# Shaping a minibinder against a cyanobacterial sulfotransferase

An arginine stands among the leucines, valines and tyrosines of this mostly helical site, offering a binder both a hydrogen-bonding tip and a long stem to pack against. The target is a sulfotransferase from Cyanobacterium aponinum, and the binder has 72 residues, forming two helices joined by a loop.

Target sequence: MILGIGLSKTGTKSLKEALQILGYKSLHLPSKQQLFSGNYEAFTDIPAYVYLTQLLTFYSKTRLICTTRNVDTWIESCREHFKPTNNAYFIELRNSVYGQSVFDEIVWRSAYKSHSLRLKVIAHYCNILFLPLESPNKWDLLCDFLNKSKPNVDYPKL

Starting binder: QEEEIEEEMEKLERRRKKAFIKVIYELMSYPTNSGDGSMEEVAERLLKKLKKIRKEFEKEKKKIEKKSKKKK

Modelled complex:
């Protein structure tokens, strides 16, 4: 099982498409039911991060990929993206990751730091590929980590 | 005897995974945005705990591997 545990707006959708190009049955923003269905080989975005403990228990073997982004550009992307929502699942996920469902720069910056601190600790148990959005070499990094041949197409830009 | 060593190694790996997942559960359950620097303190404490657990399991793994080499 491959788990993309980067925060939203760090290239999680592009990672899902990249994994699909590499032949993994991948899903971006999975439901809780989809996470534990056994029907997928990869998940990306915050559900994989939020349910990480349960996923590590349920799946016998996992590989972790953490997409990253410069915090200042991430905040500006989040400001545009995280509008108020009535979707109960998105509210639950935002509360879990950020502590609230309504975007606030101070709150989101604190959650970014908390995510970074958690990943530093998790990296001592799990081998994690850190994959910067800004990297010019994403295919090289990803394919080396997964022991796959690099495809003859550009890395997805979503 | 090789089967016994393989079973011992599998039991150790299950114990290792369970011990690490328990620490990761505490890490993931700790509140976001406390604002008092407590997340840094928790992360540092749990990192030390994971390092200690890893070191202890590596020692036990080496003991099992030595049993394999001393076969007959």
């Amino acid at each position: 099982m491959i788990l993309g545990i980067g925060l939203s707006k760090t290239g999680t959708k592009s990672l899902k498409e990249a994994l699909q190009i590499l032949g993994y049955k991948s899903l971006h923003l999975p439901s809780k039911q989809q996470l534990f269905s056994g029907n997928y080989e990869a998940f990306t975005d915050i559900p994989a991060y939020v349910y990480l403990t349960q996923l590590l228990t349920f799946y016998s073997k996992t590989r972790l990929i953490c997409t990253t982004r410069n915090v200042d550009t991430w905040i500006e992307s989040c400001r545009e993206h995280f509008k108020p929502t009535n979707n109960a699942y998105f509210i639950e996920l935002r509360n879990s990751v950020y502590g609230q469902s309504v975007f606030d720069e101070i709150v989101w910056r604190s959650a970014y730091k908390s995510h970074s601190l958690r990943l530093k600790v998790i990296a001592h148990y799990c081998n994690i590929l850190f994959l910067p959005l800004e990297s010019p070499n994403k295919w090289d990094l990803l394919c080396d980590f997964l022991n796959k041949s690099k495809p003859n197409v550009d890395y997805p830009k979503l | 005897q090789e089967e016994e060593i393989e079973e011992e190694m599998e039991k150790l790996e299950r114990r290792r995974k369970k011990a690490f997942i328990k620490v990761i559960y505490e890490l993931m359950s700790y509140p976001t945005n406390s604002g008092d620097g407590s997340m840094e303190e928790v992360a540092e404490r749990l990192l030390k705990k994971l390092k200690k657990i890893r070191k202890e399991f590596e020692k036990e793994k080496k003991k099992i591997e030595k049993k394999s080499k001393k076969k007959k």

All structures and binding outcomes here are computational estimates, and none has been measured. Each candidate is built on, and compared with, the working design, meaning the best so far. Replaced residues belong to the binder, and their contact partners to the target.

## Arg16→Met/Asn33→Ser/Glu40→Leu/Leu50→Trp

On the first helix, Arg16 grazes target Tyr125, while loop residue Asn33 brushes the Tyr98 region. On the second, Glu40 rests on Leu117 and Leu50 on Val121. With these replacements, the binder's predicted hold is essentially unchanged. Met16 and Trp50 pack against Tyr125, but binder Thr32 loses its hydrogen bond to target Arg118, so gains and losses may cancel.

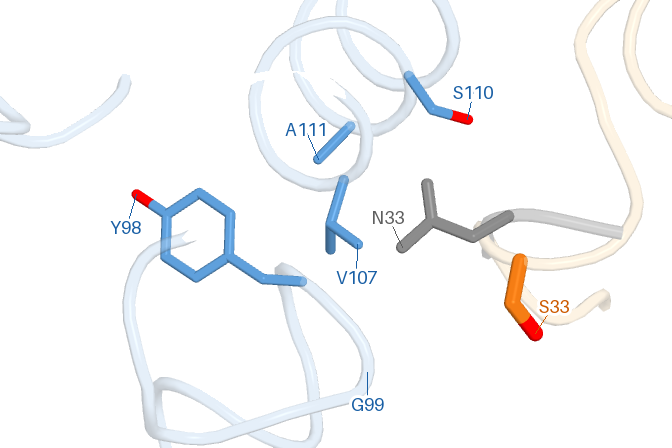
Asn33→Ser near target Tyr98, Gly99 and Ser110, with the old side chain gray, the new one orange and target residues blue. In every panel, a dashed line is a polar contact in that particular model; a bond that most other predictions lack is treated as absent in the text.

## Tyr25→His/Met28→Val/Asn33→Met/Glu40→Ile

Tyr25 lies against target Thr53 and Met28 against Tyr49 and Arg118, while Asn33 skims Tyr98 and Glu40 meets Leu117. In this binder, the set reduces predicted binding. His25 hydrogen-bonds to Thr53 and Met33 reaches Gly99, but Val28 and Ile40 make only glancing contact. Those short, branched side chains probably lack the reach.

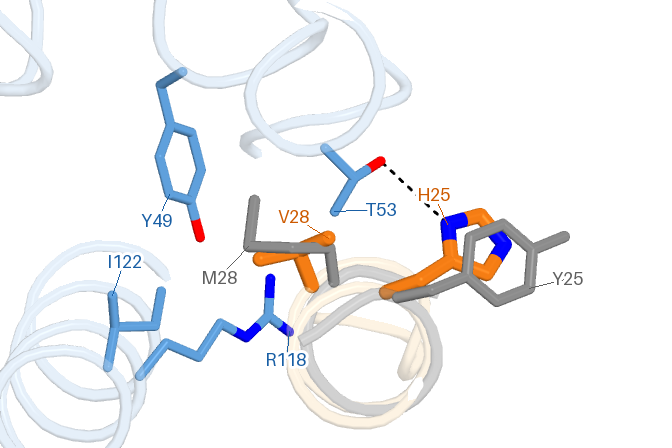
Met28→Val and Tyr25→His beside target Tyr49, Thr53 and Arg118.

## Ile21→Gln/Met28→Asp/Glu40→Ile/Leu50→Tyr

These positions cover target Leu56, Tyr49 with Arg118, Leu117 and Val121, respectively. Taken together, the replacements tend to worsen computed binding severely. No reliable bound arrangement emerges, so there are no contacts to read. Burying polar Gln21 and charged Asp28 is a plausible cost.

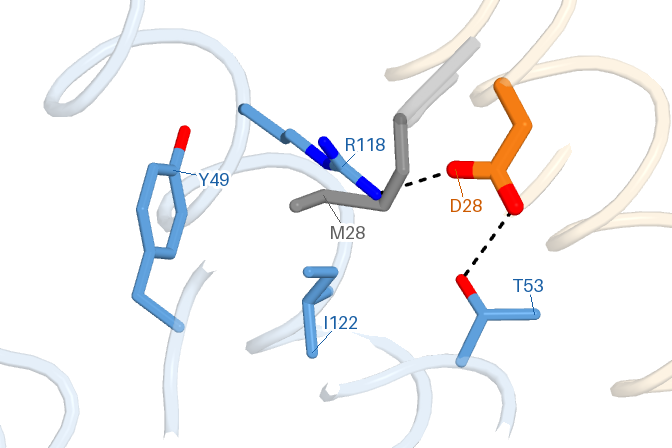
Met28→Asp with target Tyr49, Thr53, Arg118 and Ile122.

## Ile21→Val/Arg54→Lys

Ile21 packs against target Leu56, and Arg54 hydrogen-bonds to the His124 backbone. Judged against the target, this candidate shows no real change in predicted affinity. Both contacts fade, but hydrophobicity and charge are preserved, which may be enough. The starting binder remains the working design.

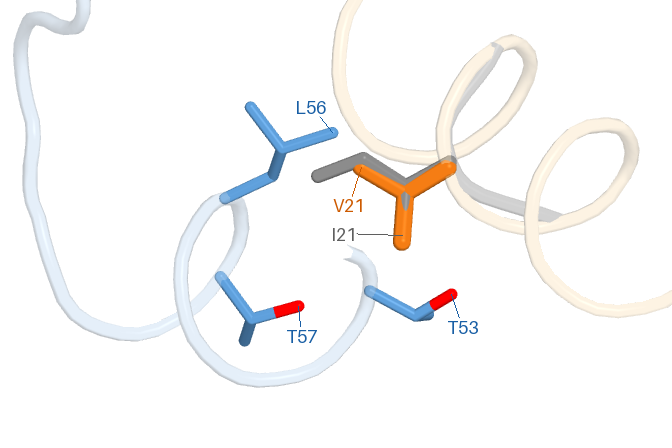
Ile21→Val near target Thr53, Leu56 and Thr57.

## Phe20→Met/Leu50→Met

Phe20 sits against target Tyr125, and Leu50 against Val121. With both replaced, the modelled hold tightens. Met20 keeps Tyr125, while Met50 spans Val121 and Tyr125. Flexible methionines may fit this patch more closely, though neither is tested alone. This becomes the working design.

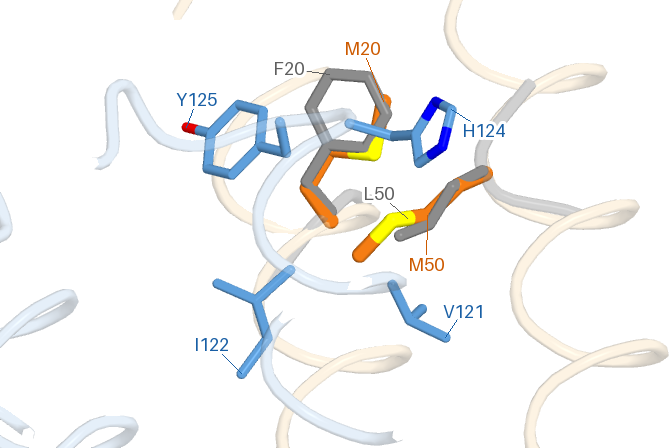
Leu50→Met and Phe20→Met around target Val121, His124 and Tyr125.

## Asn33→Gly/Glu40→Gln

Asn33 now hydrogen-bonds to the target's Tyr98 backbone, and Glu40 forms a salt bridge with Lys113 while touching Leu117. The pair does not appreciably alter predicted binding. Both polar links disappear, suggesting that they earn little over simply facing water.

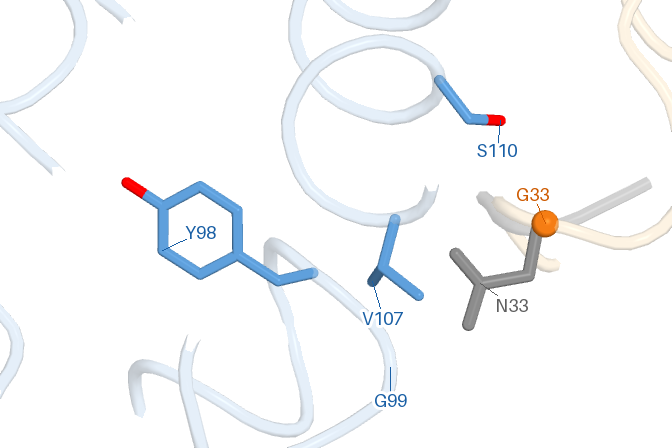
Asn33→Gly near target Tyr98, Gly99 and Ser110.

## Tyr25→Trp/Lys51→Asp

Tyr25 covers target Thr53, and Lys51 just reaches His124. These replacements tend to leave computed binding alone. Trp25 keeps the Thr53 contact and Asp51 has no lasting partner, so the larger ring apparently adds little.

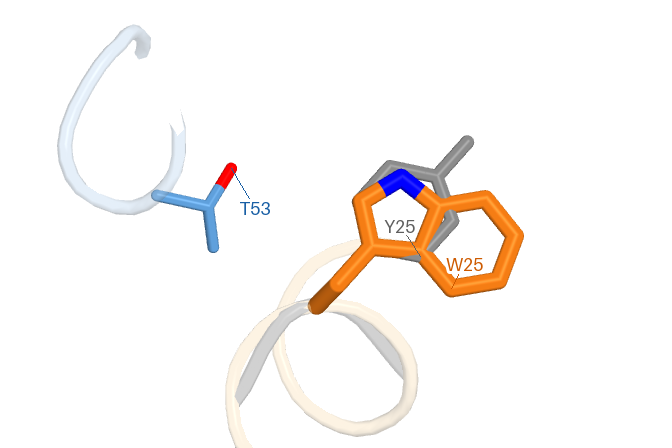
Tyr25→Trp beside target Thr53.

## Arg16→Tyr/Thr32→Val/Ala43→Val/Leu47→Ser

Arg16 leans on target Tyr125. Thr32 packs against Val97 and Tyr98, with hydrogen bonds that include Val97 and Arg118. Ala43 hardly reaches Val121, while Leu47 covers Val121 and His124. The result is a gain in predicted affinity.

Tyr16 stays on Tyr125, Val32 nestles against Val97 and Ala111, and Val43 meets Leu117 and Val121. Ser47 largely withdraws, and binder Lys51 settles on His124. Better hydrophobic filling may outweigh the lost hydrogen bonds, but no single replacement can take the credit. All four enter the working design.

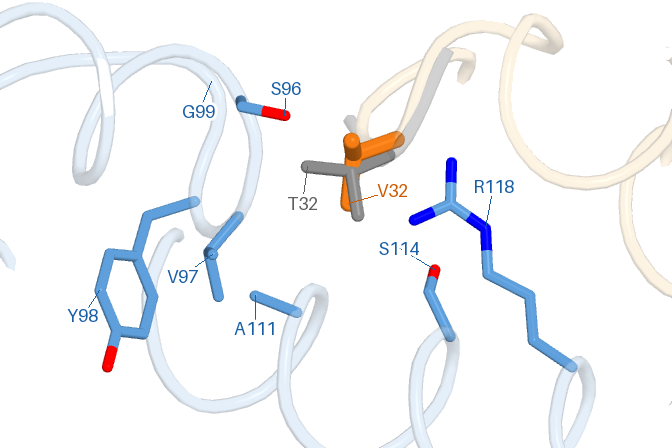
Thr32→Val among target Val97, Tyr98, Ala111, Ser114 and Arg118.

## Met39→Leu/Lys51→Arg

Met39 touches target Leu117, and Lys51 touches His124. With this pair, the predicted hold stays about the same. Leu39 adds Ser114 and Arg118, and Arg51 keeps His124, but binder Met28 lets go of Arg118. Contacts seem to be redistributed without net benefit.

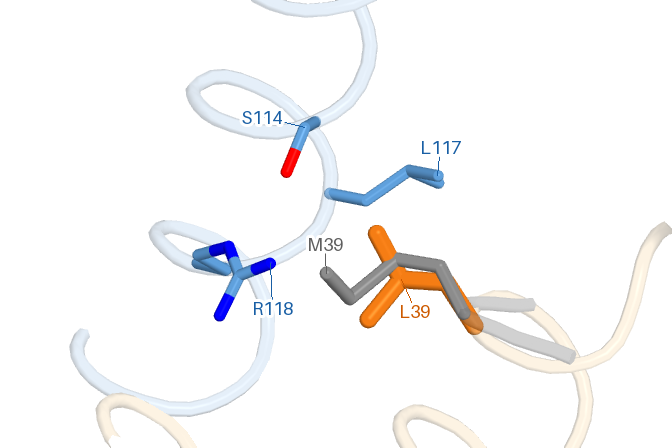
Met39→Leu beside target Ser114, Leu117 and Arg118.

## Val42→Lys/Ser68→Lys

Neither second-helix residue has a consistent target partner. In this binder, the lysines make little difference to modelled binding. They also stay clear of the target, which probably explains the tolerance.

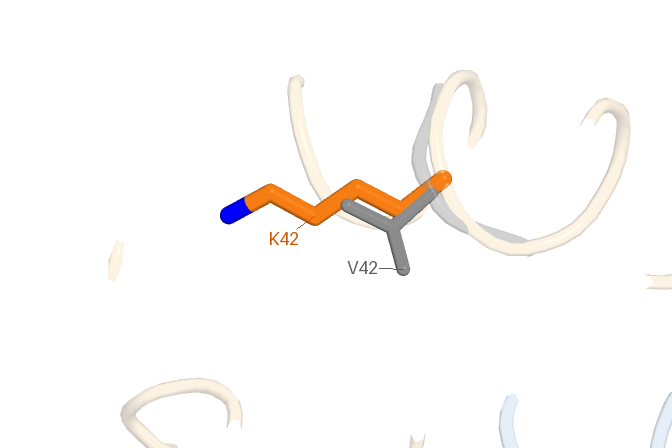
Val42→Lys, with no target residue close enough to draw.

## Met28→Leu/Tyr30→Leu/Val43→Met/Lys51→Met

Met28 packs against target Tyr49 and Arg118, and Tyr30 binds Arg118 through its backbone. Val43 covers Leu117 and Val121, and Lys51 rests on His124. This combination tends to worsen predicted binding. Leu30 and Met51 preserve their contacts, but Leu28 trades Arg118 for Leu52, and Met43 trades Val121 for Arg118. Shape appears to matter even among hydrophobic residues.

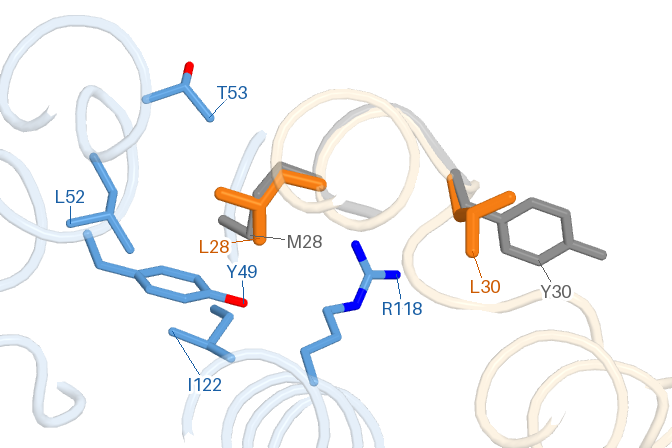
Met28→Leu and Tyr30→Leu near target Tyr49, Leu52 and Arg118.

## Leu46→Phe/Arg54→Glu

Leu46 grazes target Val121, and Arg54 bonds to the His124 backbone. This candidate shows a loss in computed affinity. Phe46 gains no contact, and Glu54 cannot donate a hydrogen bond to a backbone carbonyl. Since lysine is tolerated at 54 earlier with little contact, the reversed charge or the bulk at 46 is a likelier cause than the missing bond.

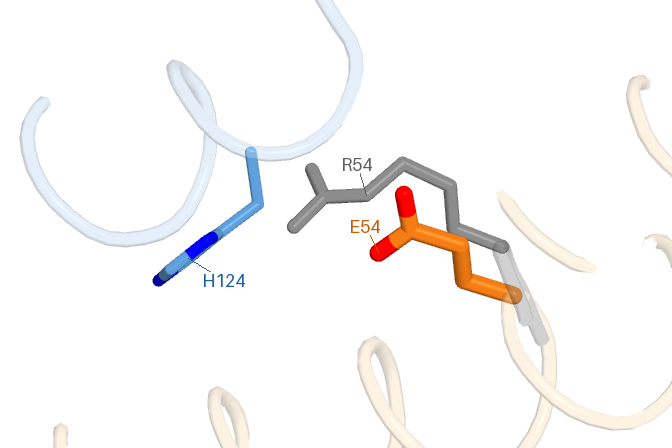
Arg54→Glu near target His124.

## Leu27→Lys/Leu46→Gln

Leu27 sits among target Arg118, Val121 and Ile122, with Leu46 at the edge of Val121. With these replacements, the predicted hold loosens sharply. Gln46 reaches Val121, but Lys27 finds no stable contact. A charge is probably too costly to bury in that hydrophobic hollow.

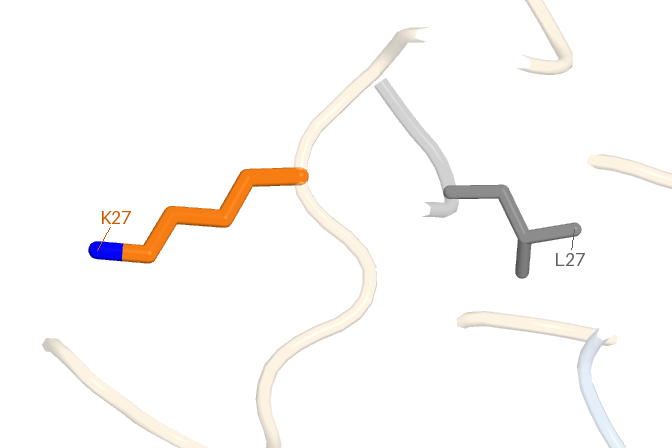
Leu27→Lys, with the old binder laid onto the new pose and no target residue close enough to draw.

## Met28→Ser/Leu46→Tyr

Met28 spans target Tyr49 and Arg118, while Leu46 skims Val121. The pair reduces modelled binding. Tyr46 packs against Val121, but Ser28 loses Tyr49 and scarcely meets Arg118, likely leaving a gap.

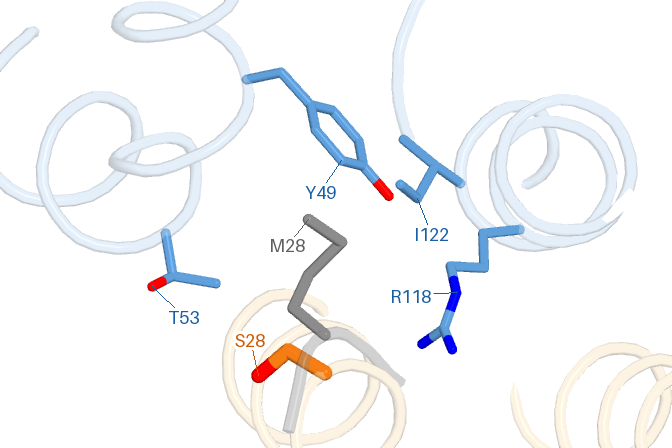
Met28→Ser with target Tyr49, Thr53, Arg118 and Ile122.

## Met20→Phe/Val43→Lys/Leu46→Phe/Lys51→Leu

Met20 contacts target Tyr125, Val43 covers Leu117 and Val121, Leu46 brushes Val121, and Lys51 meets His124. Together, the replacements tend to weaken predicted binding. All four new residues pack against the target, yet Lys43 brings positive charge beside target Lys120, and binder Tyr16 loses Tyr125. Repulsion or crowding could be responsible.

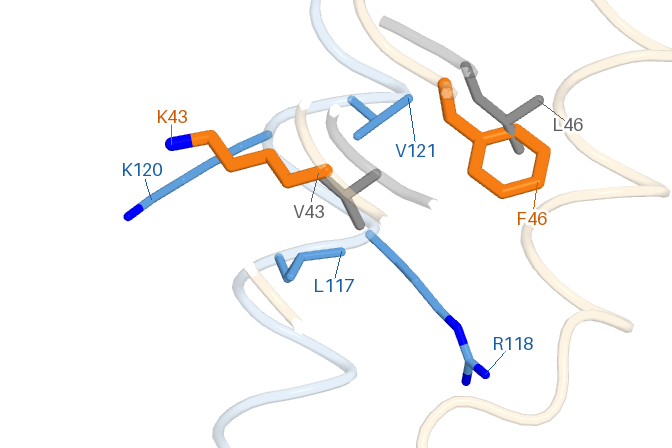
Val43→Lys and Leu46→Phe beside target Leu117, Lys120 and Val121.

## Leu46→Ile/Ser47→Glu

Both residues lightly touch target Val121, and Ser47 also approaches Lys120 and His124. The outcome is a loss in predicted affinity. Ile46 packs against Val121 and Glu47 hydrogen-bonds to His124, but binder Met50 and Lys51 both lose that histidine. The new bond may displace more useful packing.

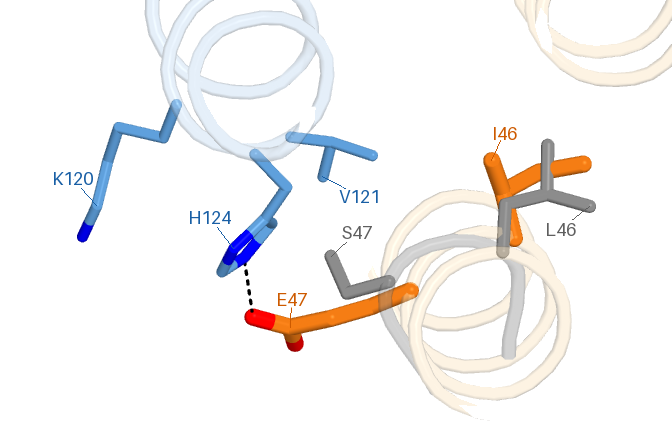
Ser47→Glu and Leu46→Ile near target Lys120, Val121 and His124.

## Tyr16→Leu/Lys17→Met/Glu40→Asp/Leu46→Tyr

Tyr16 lies on target Tyr125, and Lys17 hydrogen-bonds to the backbones of Leu56 and Tyr59. Glu40 pairs with Lys113, and Leu46 grazes Val121. With this set, the computed hold loosens greatly. Leu16 keeps Tyr125 and Tyr46 adds nothing, while Met17 and Asp40 forfeit the polar links. Because the salt bridge seems dispensable earlier, losing Lys17 is the stronger suspect.

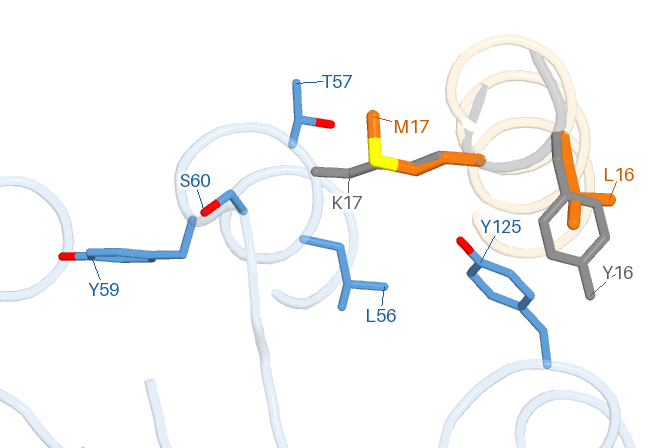
Lys17→Met and Tyr16→Leu near target Leu56, Tyr59 and Tyr125.

## Ile21→Leu/Leu27→Glu

Ile21 rests on target Leu56, and Leu27 against Arg118, Val121 and Ile122. In this binder, the pair drastically reduces predicted binding. Leu21 broadens its contacts, while Glu27 loses Ile122 and forms no salt bridge with Arg118. As with lysine here, burying a charge is the likely problem.

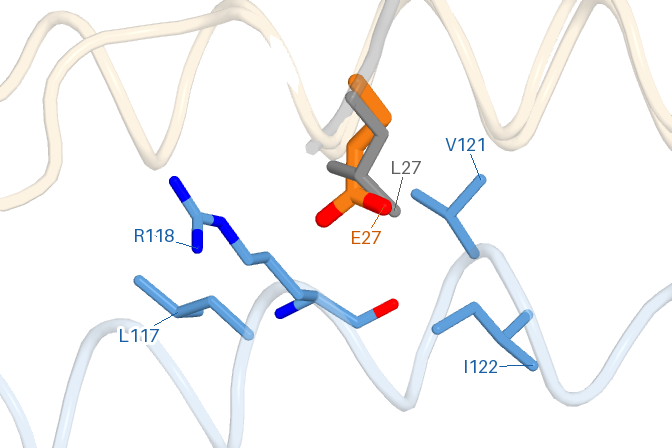
Leu27→Glu among target Leu117, Arg118, Val121 and Ile122.

## What this target wants from a binder

The best design carries Arg16→Tyr/Phe20→Met/Thr32→Val/Ala43→Val/Leu47→Ser/Leu50→Met. It is predicted to bind far better than the starting binder, with a confidently modelled interface.

Final binder: QEEEIEEEMEKLERRYKKAMIKVIYELMSYPVNSGDGSMEEVVERLSKKMKKIRKEFEKEKKKIEKKSKKKK

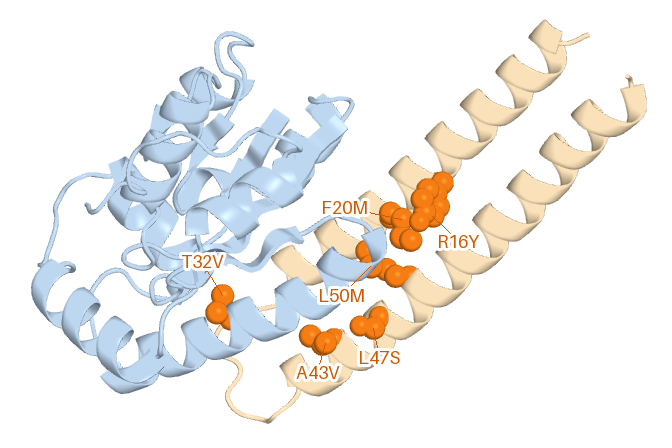
The final complex, with the target pale blue, the binder pale orange and side chains that differ from the start as orange spheres.

The predictions favor a well-fitted hydrophobic center, with binder Leu27 against target Arg118, Val121 and Ile122, and a long Met28 reaching Tyr49. Around it, they favor nonpolar residues at 21 and 24 facing Leu56 and Thr53, Tyr16 and Met20 on Tyr125, and Met50 on Val121 and His124. Compact valines suit 32 and 43, alongside a small residue at 47.

Among polar contacts, they favor keeping Lys17 against the target backbone, a positive residue at 54, and the binder's backbone bonds to Arg118. The side-chain links from Asn33 and Glu40 look optional, and positions 42 and 68 accept lysine.

They disfavor either charge at 27, shorter residues at 28, and long ones at 43. Every candidate that replaces Leu46 is also predicted to bind worse. Since replacements always come in groups, these preferences are inferences, but they suggest that a snug nonpolar fit is worth more here than extra hydrogen bonds.